The target is a FecR protein domain-containing protein from Flavobacteriaceae.

Target sequence: MNKNIVILCLILCTACSKTMEINTNANFEAVVLPDGSQVYLNHDSTISYEEHFDPRTVSLSGEAFFIVVSDTSDFTVTTKHGTVKVLGTEFNVKTTSKQLAVDVKQGLVALKTEYETSKVKKGIKAIYKDGEQAVQHIKSNREYRKWIRSLKKEFRTLGNEVKPILNEIGSELEKAGEKIGNEFKN

Starting minibinder: MEEKLKILYAIVKKVKDSAEKIVLFQIYKSIKQKRPIDRHVLFAVKRTFTDEEIKKELIELIEENNK

Backbone model:
């Protein structure tokens, strides 16, 4: 009996090792997904996905900015309040207990809620409030830039810490941080 | 810590791809914060880097950091 329980626990632990999960808490994270897509994860957020990444699906709680590699297969973000499907798009997804917001920087997004599926074009922010049948569409306010500025500062700070000691290498890290930050400028 | 960073930075000079640079940044951040390098980073190294020598060096660096 105890051996069977131990074997079952080992099987469950092995199954958990196939799922990747990143929780930021007070930090910010940058993630490269198995398809080469890039995700910037805001604080108080969790993203998870299967390592084999086929289909290309992530589960998100909190807020993330996605730079999705163009492909013929869908890339899906699953949240508590709906799903977001793209083929190759730059967009922000923010979830709370009561809302799902999608803000599209580049490309086209399909947002599916309990009530409808709507397309969200470049420069548009779609807001679904839990329990409301209609998705609101407004002009993008690029609200995600505020927290990404903090990530850019973190990148720059780390690069500057190295420069006095390893000048050449610190300069390369600073360039990488600036390139990430510049992707979120106007 | 300083030896790990020197190894990492020698690799940074060889790399131009943005996905590779992001992976190297995540390794750097974990080393500086004295935290284990997450499994998702190890898998990203295996998938993102095509140069087998760089890949081997990064895997060894991750293993050393996570002791």
């Amino acid at each position: 009996m105890n051996k069977n329980i131990v074997i079952l626990c080992l099987i469950l632990c092995t199954a958990c090792s196939k799922t990747m999960e990143i929780n930021t808490n007070a930090n910010f994270e940058a993630v490269v997904l198995p398809d080469g897509s890039q995700v910037y994860l805001n604080h108080d957020s969790t993203i998870s996905y299967e390592e084999h990444f086929d289909p290309r699906t992530v589960s998100l709680s909190g807020e993330a900015f996605f730079i999705v590699v163009s492909d013929t297969s869908d890339f899906t973000v699953t949240t508590k309040h709906g799903t977001v499907k793209v083929l190759g798009t730059e967009f922000n997804v923010k979830t709370t207990s009561k809302q799902l917001a999608v803000d599209v920087k580049q490309g086209l997004v399909a947002l599916k809620t309990e009530y409808e599926t709507s397309k969200v074009k470049k420069g548009i922010k779609a807001i679904y409030k839990d329990g409301e049948q209609a998705v609101q569409h407004i002009k993008s306010n690029r609200e995600y830039r505020k927290w990404i500025r903090s990530l850019k500062k973190e990148f720059r700070t780390l690069g500057n810490e190295v420069k006095p000691i390893l000048n050449e290498i610190g300069s390369e890290l600073e360039k990488a941080g600036e390139k990430i930050g510049n992707e979120f400028k106007n | 810590m300083e030896e790990k960073l020197k190894i990492l930075y020698a690799i940074v000079k060889k790399v131009k791809d943005s996905a590779e640079k992001i992976v190297l940044f995540q390794i750097y951040k974990s080393i500086k914060q004295k935290r284990p390098i997450d499994r998702h980073v190890l898998f990203a190294v295996k998938r993102t880097f095509t140069d087998e020598e760089i890949k081997k060096e990064l895997i060894e660096l991750i293993e050393e950091n996570n002791k």

All structures and binding outcomes here are computed by a model, not measured.

## Step 1: Y28W

In helix 2, binder Tyr28 touches target Leu158, Val162 and Leu173, and hydrogen-bonds to Leu158's backbone. Is Y28W a downgrade?

Prediction: No, a large upgrade, and the new incumbent. The binder shifts, and Trp28 meets target Thr157 and Leu158 and hydrogen-bonds to Glu161. Its broader ring probably covers this helical surface better.

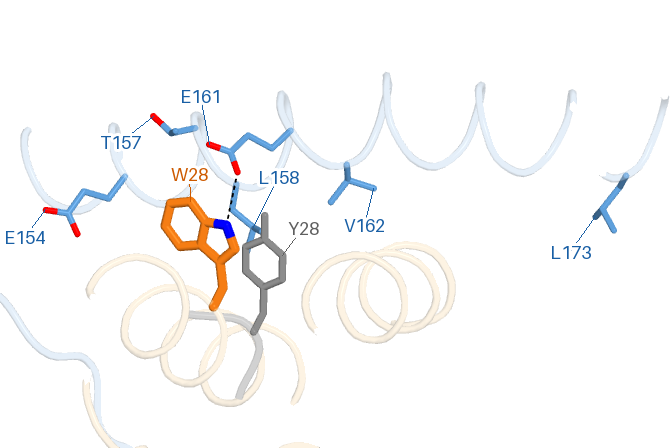
Y28W near target Thr157, Leu158 and Glu161, with the old side chain gray, the new orange and target residues blue. The close-ups each come from a single predicted structure, whose polar contacts are dashed; the text counts only contacts that most of the models share.

## Step 2: K4L+H40Q+F43L

Binder Lys4 has no steady contact. In helix 3, His40 touches target Ile22 and Val31, while Phe43 touches target Lys18, Met20 and Glu51. What does K4L+H40Q+F43L do to the complex?

Prediction: It weakens it greatly, leaving no reliable placement. Losing two rings against the target's strands may be responsible, though no substitution is isolated.

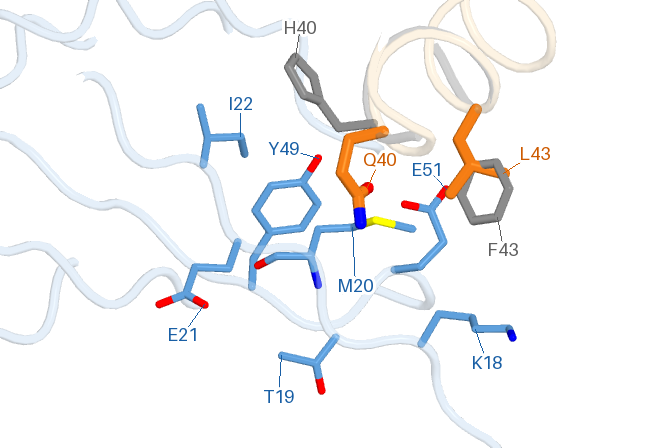
H40Q+F43L overlaid on the earlier pose, near target Met20, Ile22 and Glu51.

## Step 3: Y9K+S18K+T48F

Binder Tyr9, in helix 1, touches target Leu158, Glu161, Val162 and Ile165. Ser18 hydrogen-bonds to target Gln38, and Thr48 grazes target Val32. How does Y9K+S18K+T48F affect binding?

Prediction: Enhanced binding; all three carry forward. In a shifted pose, Lys9 and Lys18 form salt bridges with target Glu161 and Glu172, and Phe48 covers target Val32, Pro34 and Gly36. Charge pairing and nonpolar burial may both contribute.

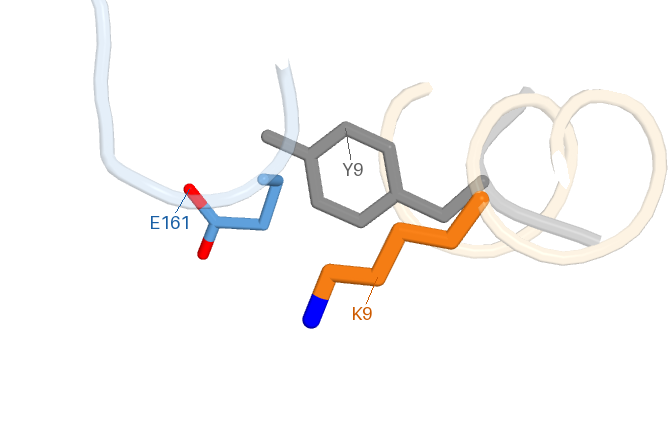
Y9K beside target Glu161, with the old binder overlaid on the new pose.

## Step 4: R47F

Binder Arg47, in helix 3, rests against target Pro34 and hydrogen-bonds to its backbone. Is R47F worth pursuing?

Prediction: No, it binds far worse, and no trustworthy pose emerges. Phenylalanine cannot donate that hydrogen bond and probably suits the nearby target Glu51 poorly.

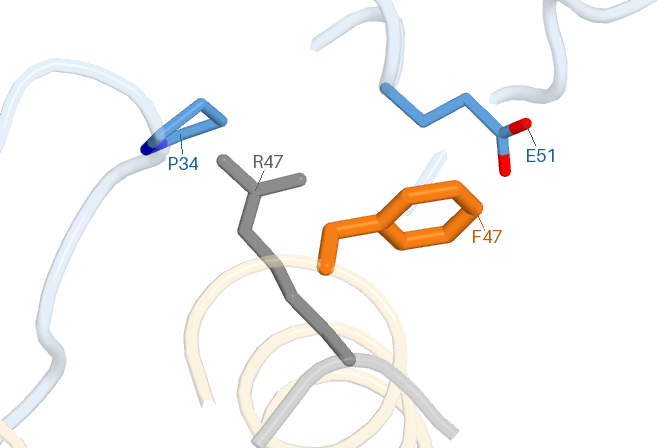
R47F near target Pro34 and Glu51.

## Step 5: K9L+R39E

Binder Lys9 pairs with target Glu161, while Arg39 touches target Met20 and pairs with Glu51. Would K9L+R39E beat the incumbent?

Prediction: Probably not; they would be even, so the incumbent stays. Leu9 still touches Glu161, and Glu39 finds a new partner in target Lys18. Either the old salt bridges matter little or the new contacts compensate.

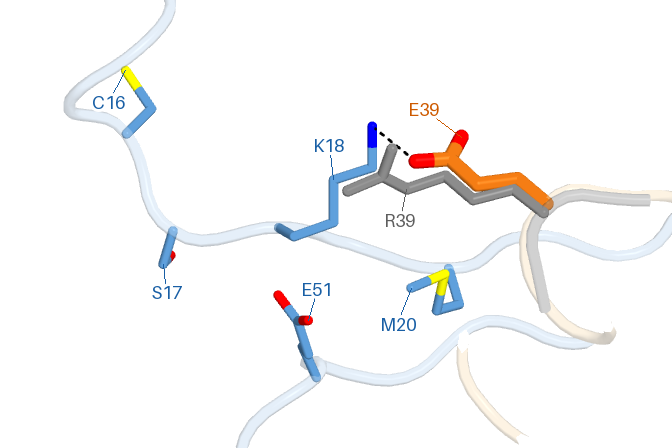
R39E near target Lys18, Met20 and Glu51.

## Step 6: Q26H+K32S

In helix 2, binder Gln26 touches target Ala30 and hydrogen-bonds to its backbone, while Lys32 touches target Leu158. Is Q26H+K32S worth synthesizing for tighter binding?

Prediction: No, it probably binds much worse. Its placement is uncertain, but histidine may miss the backbone bond, and serine may be too short to reach Leu158.

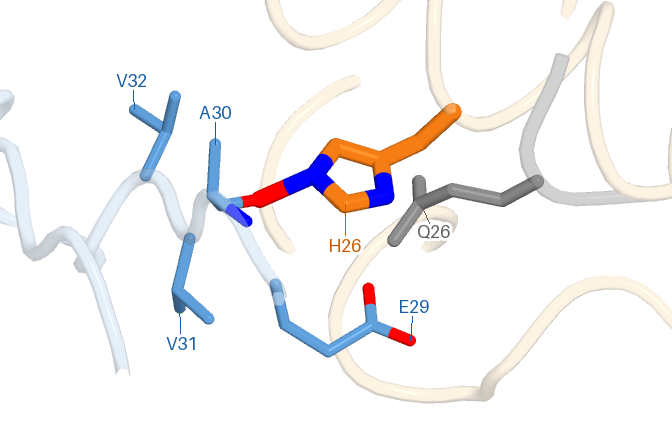
Q26H near target Glu29, Ala30 and Val32.

## Step 7: I22F+F25Y

Binder Ile22 touches target Val32 and Gln38. Binder Phe25 sits among target Phe155, Leu158, Val162, Ile165 and Leu166. Is I22F+F25Y a downgrade from the incumbent?

Prediction: Yes, a large one, without a dependable pose. A ring at 22 may crowd the strand, or a hydroxyl at 25 may be buried without a partner.

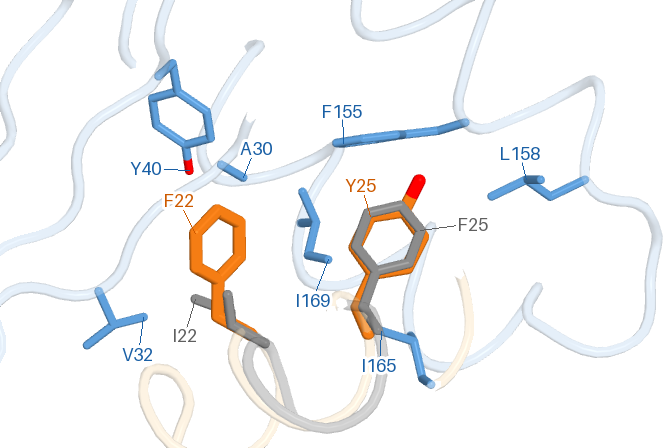
I22F+F25Y near target Val32, Phe155, Leu158 and Ile165.

## Step 8: F25L

Binder Phe25 occupies that same hydrophobic patch. What does F25L do to the strength of the complex?

Prediction: Nothing notable, and Phe25 stays. Leu25 loses target Leu158 but keeps Phe155, Val162, Ile165 and Leu166, suggesting that nonpolar character matters more here than aromaticity.

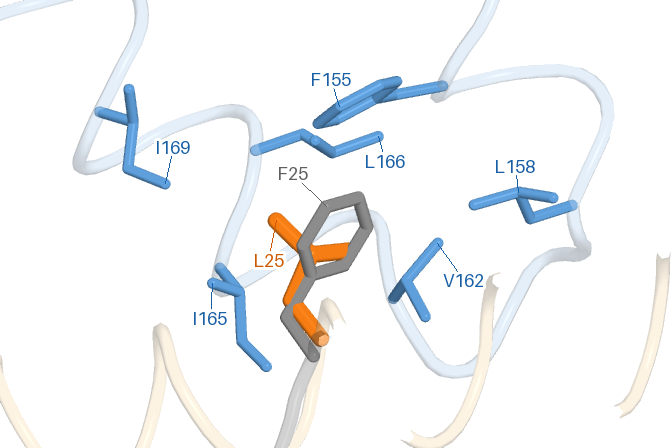
F25L among target Phe155, Val162, Ile165 and Leu166.

## Step 9: K18H+K21R+R47V

Binder Lys18 and Lys21 pair with target Glu172 and Glu168, respectively, while Arg47 bonds to target Pro34's backbone. What is the binding consequence of K18H+K21R+R47V?

Prediction: Sharply reduced binding, with no credible pose. Removing Arg47 could suffice, as step 4 suggests, although the mostly neutral His18 may also forfeit a salt bridge.

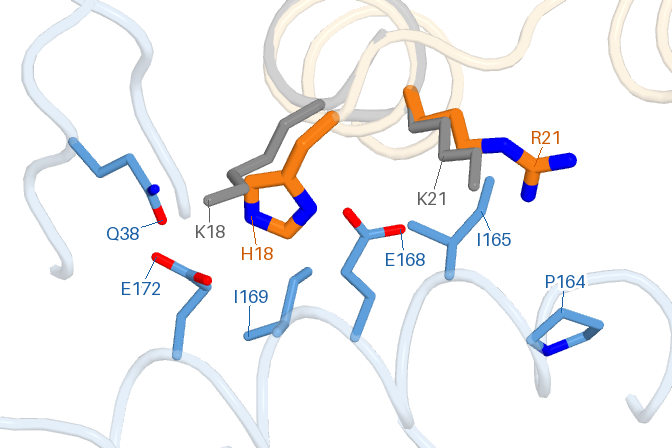
K18H+K21R overlaid on the earlier pose, near target Glu168 and Glu172.

## Step 10: F48I

Binder Phe48, in helix 3, spans target Val32, Pro34 and Gly36. Is F48I worth pursuing?

Prediction: No, it binds worse. Ile48 reaches only Val32, and binder Arg47 moves its backbone bond from target Pro34 to Glu51. The broad ring apparently covers this patch better than a branched chain.

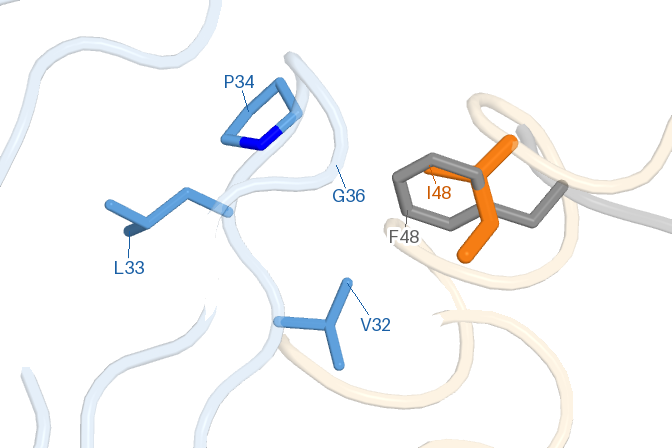
F48I near target Val32, Pro34 and Gly36.

## Step 11: L8V+A19N

Binder Leu8 has no steady target contact, and Ala19 only brushes target Val32. Would L8V+A19N beat the incumbent?

Prediction: Most likely, yes, and both carry forward. Asn19 settles against Val32, Val8 makes no steady contact, and binder Arg47 gains a salt bridge with target Glu51. Fuller contact at 19 may help, but an indirect effect of Val8 remains possible.

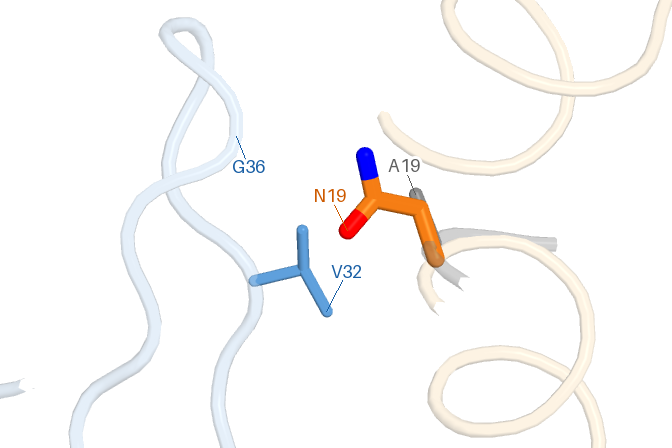
A19N near target Val32 and Gly36.

## Step 12: V12M+L24M+W28D

Binder Val12 touches target Pro164 and Ile165, which Leu24 also skims. Trp28 now bonds to target Leu158's backbone and lies against Glu161 and Val162. Is V12M+L24M+W28D worth synthesizing?

Prediction: No, it probably binds far worse. Met12 touches Val162 and Ile165, and Met24 remains marginal. Asp28 loses the backbone bond and brings negative charge near Glu161, making it the likeliest cause, though untested alone.

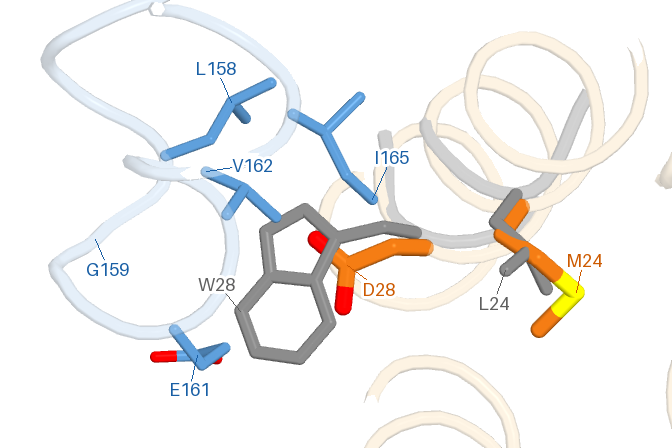
L24M+W28D near target Leu158, Glu161, Val162 and Ile165.

## Step 13: K9Y+K21L

Binder Lys9 and Lys21 form salt bridges with target Glu161 and Glu168. Is K9Y+K21L a downgrade from the incumbent?

Prediction: Yes, a downgrade. The binder shifts: Tyr9 meets target Leu158, Glu161 and Val162, and Leu21 reaches target Leu173. Both bridges disappear, as does binder Lys18's with Glu172. Since step 5 tolerated leucine at 9, losing Lys21 may matter more.

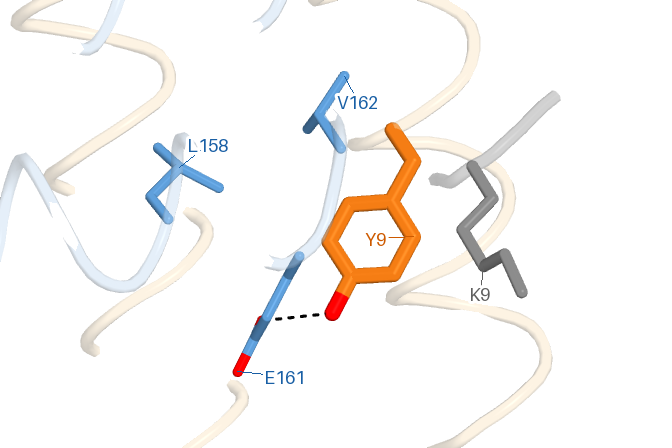
K9Y near target Leu158, Glu161 and Val162.

## Step 14: K29Q+K32R

Binder Lys29 bonds to target Phe28's backbone, pairs with Glu29 and touches Phe155 and Leu158. Binder Lys32 pairs with target Glu161. What does K29Q+K32R do to the complex?

Prediction: It weakens it. In an altered pose, Gln29 only hydrogen-bonds to target Glu154, and Arg32 hardly reaches Glu154 and Thr157. Lys29 may have helped by linking two separate stretches of the target.

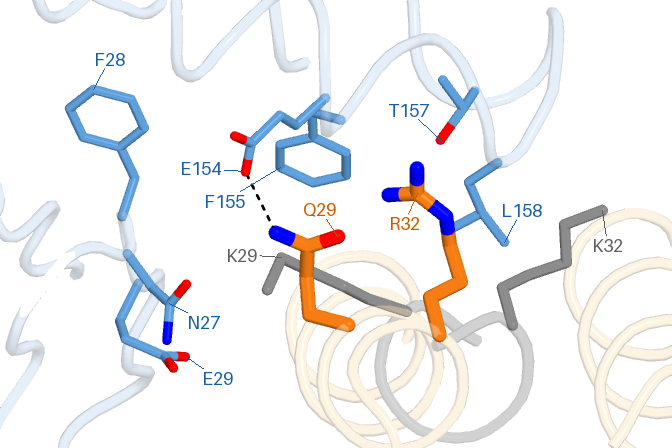
K29Q+K32R near target Phe28, Glu29, Glu154 and Thr157.

## Step 15: K18S+N19A+F48T

Binder Lys18 pairs with target Glu172, Asn19 touches target Val32, and Phe48 covers Val32, Pro34 and Gly36. How does restoring the starting residues through K18S+N19A+F48T affect binding?

Prediction: Reduced binding. Ser18 touches target Glu168 but loses the salt bridge, while Ala19 and Thr48 merely graze Val32. The smaller side chains probably leave too little contact, consistent with step 10 at position 48.

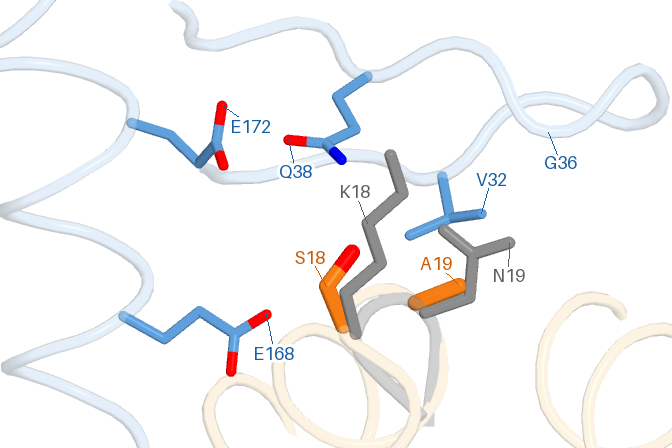
K18S+N19A near target Val32, Glu168 and Glu172.

## What the target wants

The best design comes from step 11, carries L8V+Y9K+S18K+A19N+Y28W+T48F and is predicted to bind far better than the start.

Final sequence: MEEKLKIVKAIVKKVKDKNEKIVLFQIWKSIKQKRPIDRHVLFAVKRFFTDEEIKKELIELIEENNK

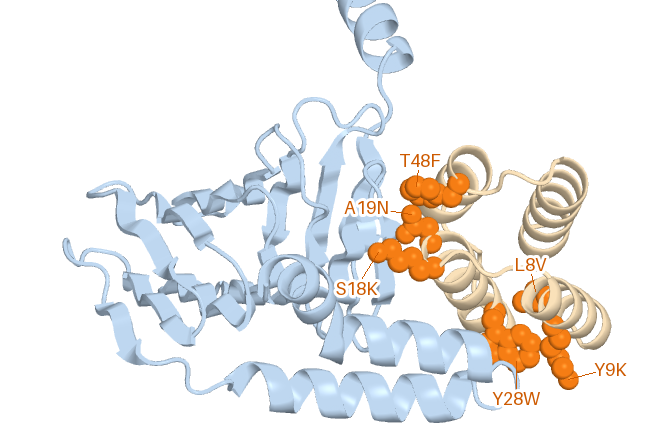
The final complex, with the target pale blue, the binder pale orange and side chains that differ from the start as orange spheres.

Against the target's helical surface, the predictions favor tryptophan at binder position 28 and phenylalanine or leucine at 25, beside target Phe155, Ile165 and Leu166. They also favor lysines at 18 and 21, facing target Glu172 and Glu168, and at 29, facing target Glu29. Positions 9 and 39 appear more forgiving.

Against the strands and loops, they favor binder Phe48 over target Val32, Pro34 and Gly36, and Arg47 bonding near Pro34 and Glu51. Grouped substitutions give less direct support for binder Asn19, Ile22, Gln26, Lys32, His40 and Phe43.

The predictions argue against a hydrophobic residue at 47 or a smaller one at 48 and, more tentatively, against an acid at 28, added bulk at 22 or a hydroxyl at 25.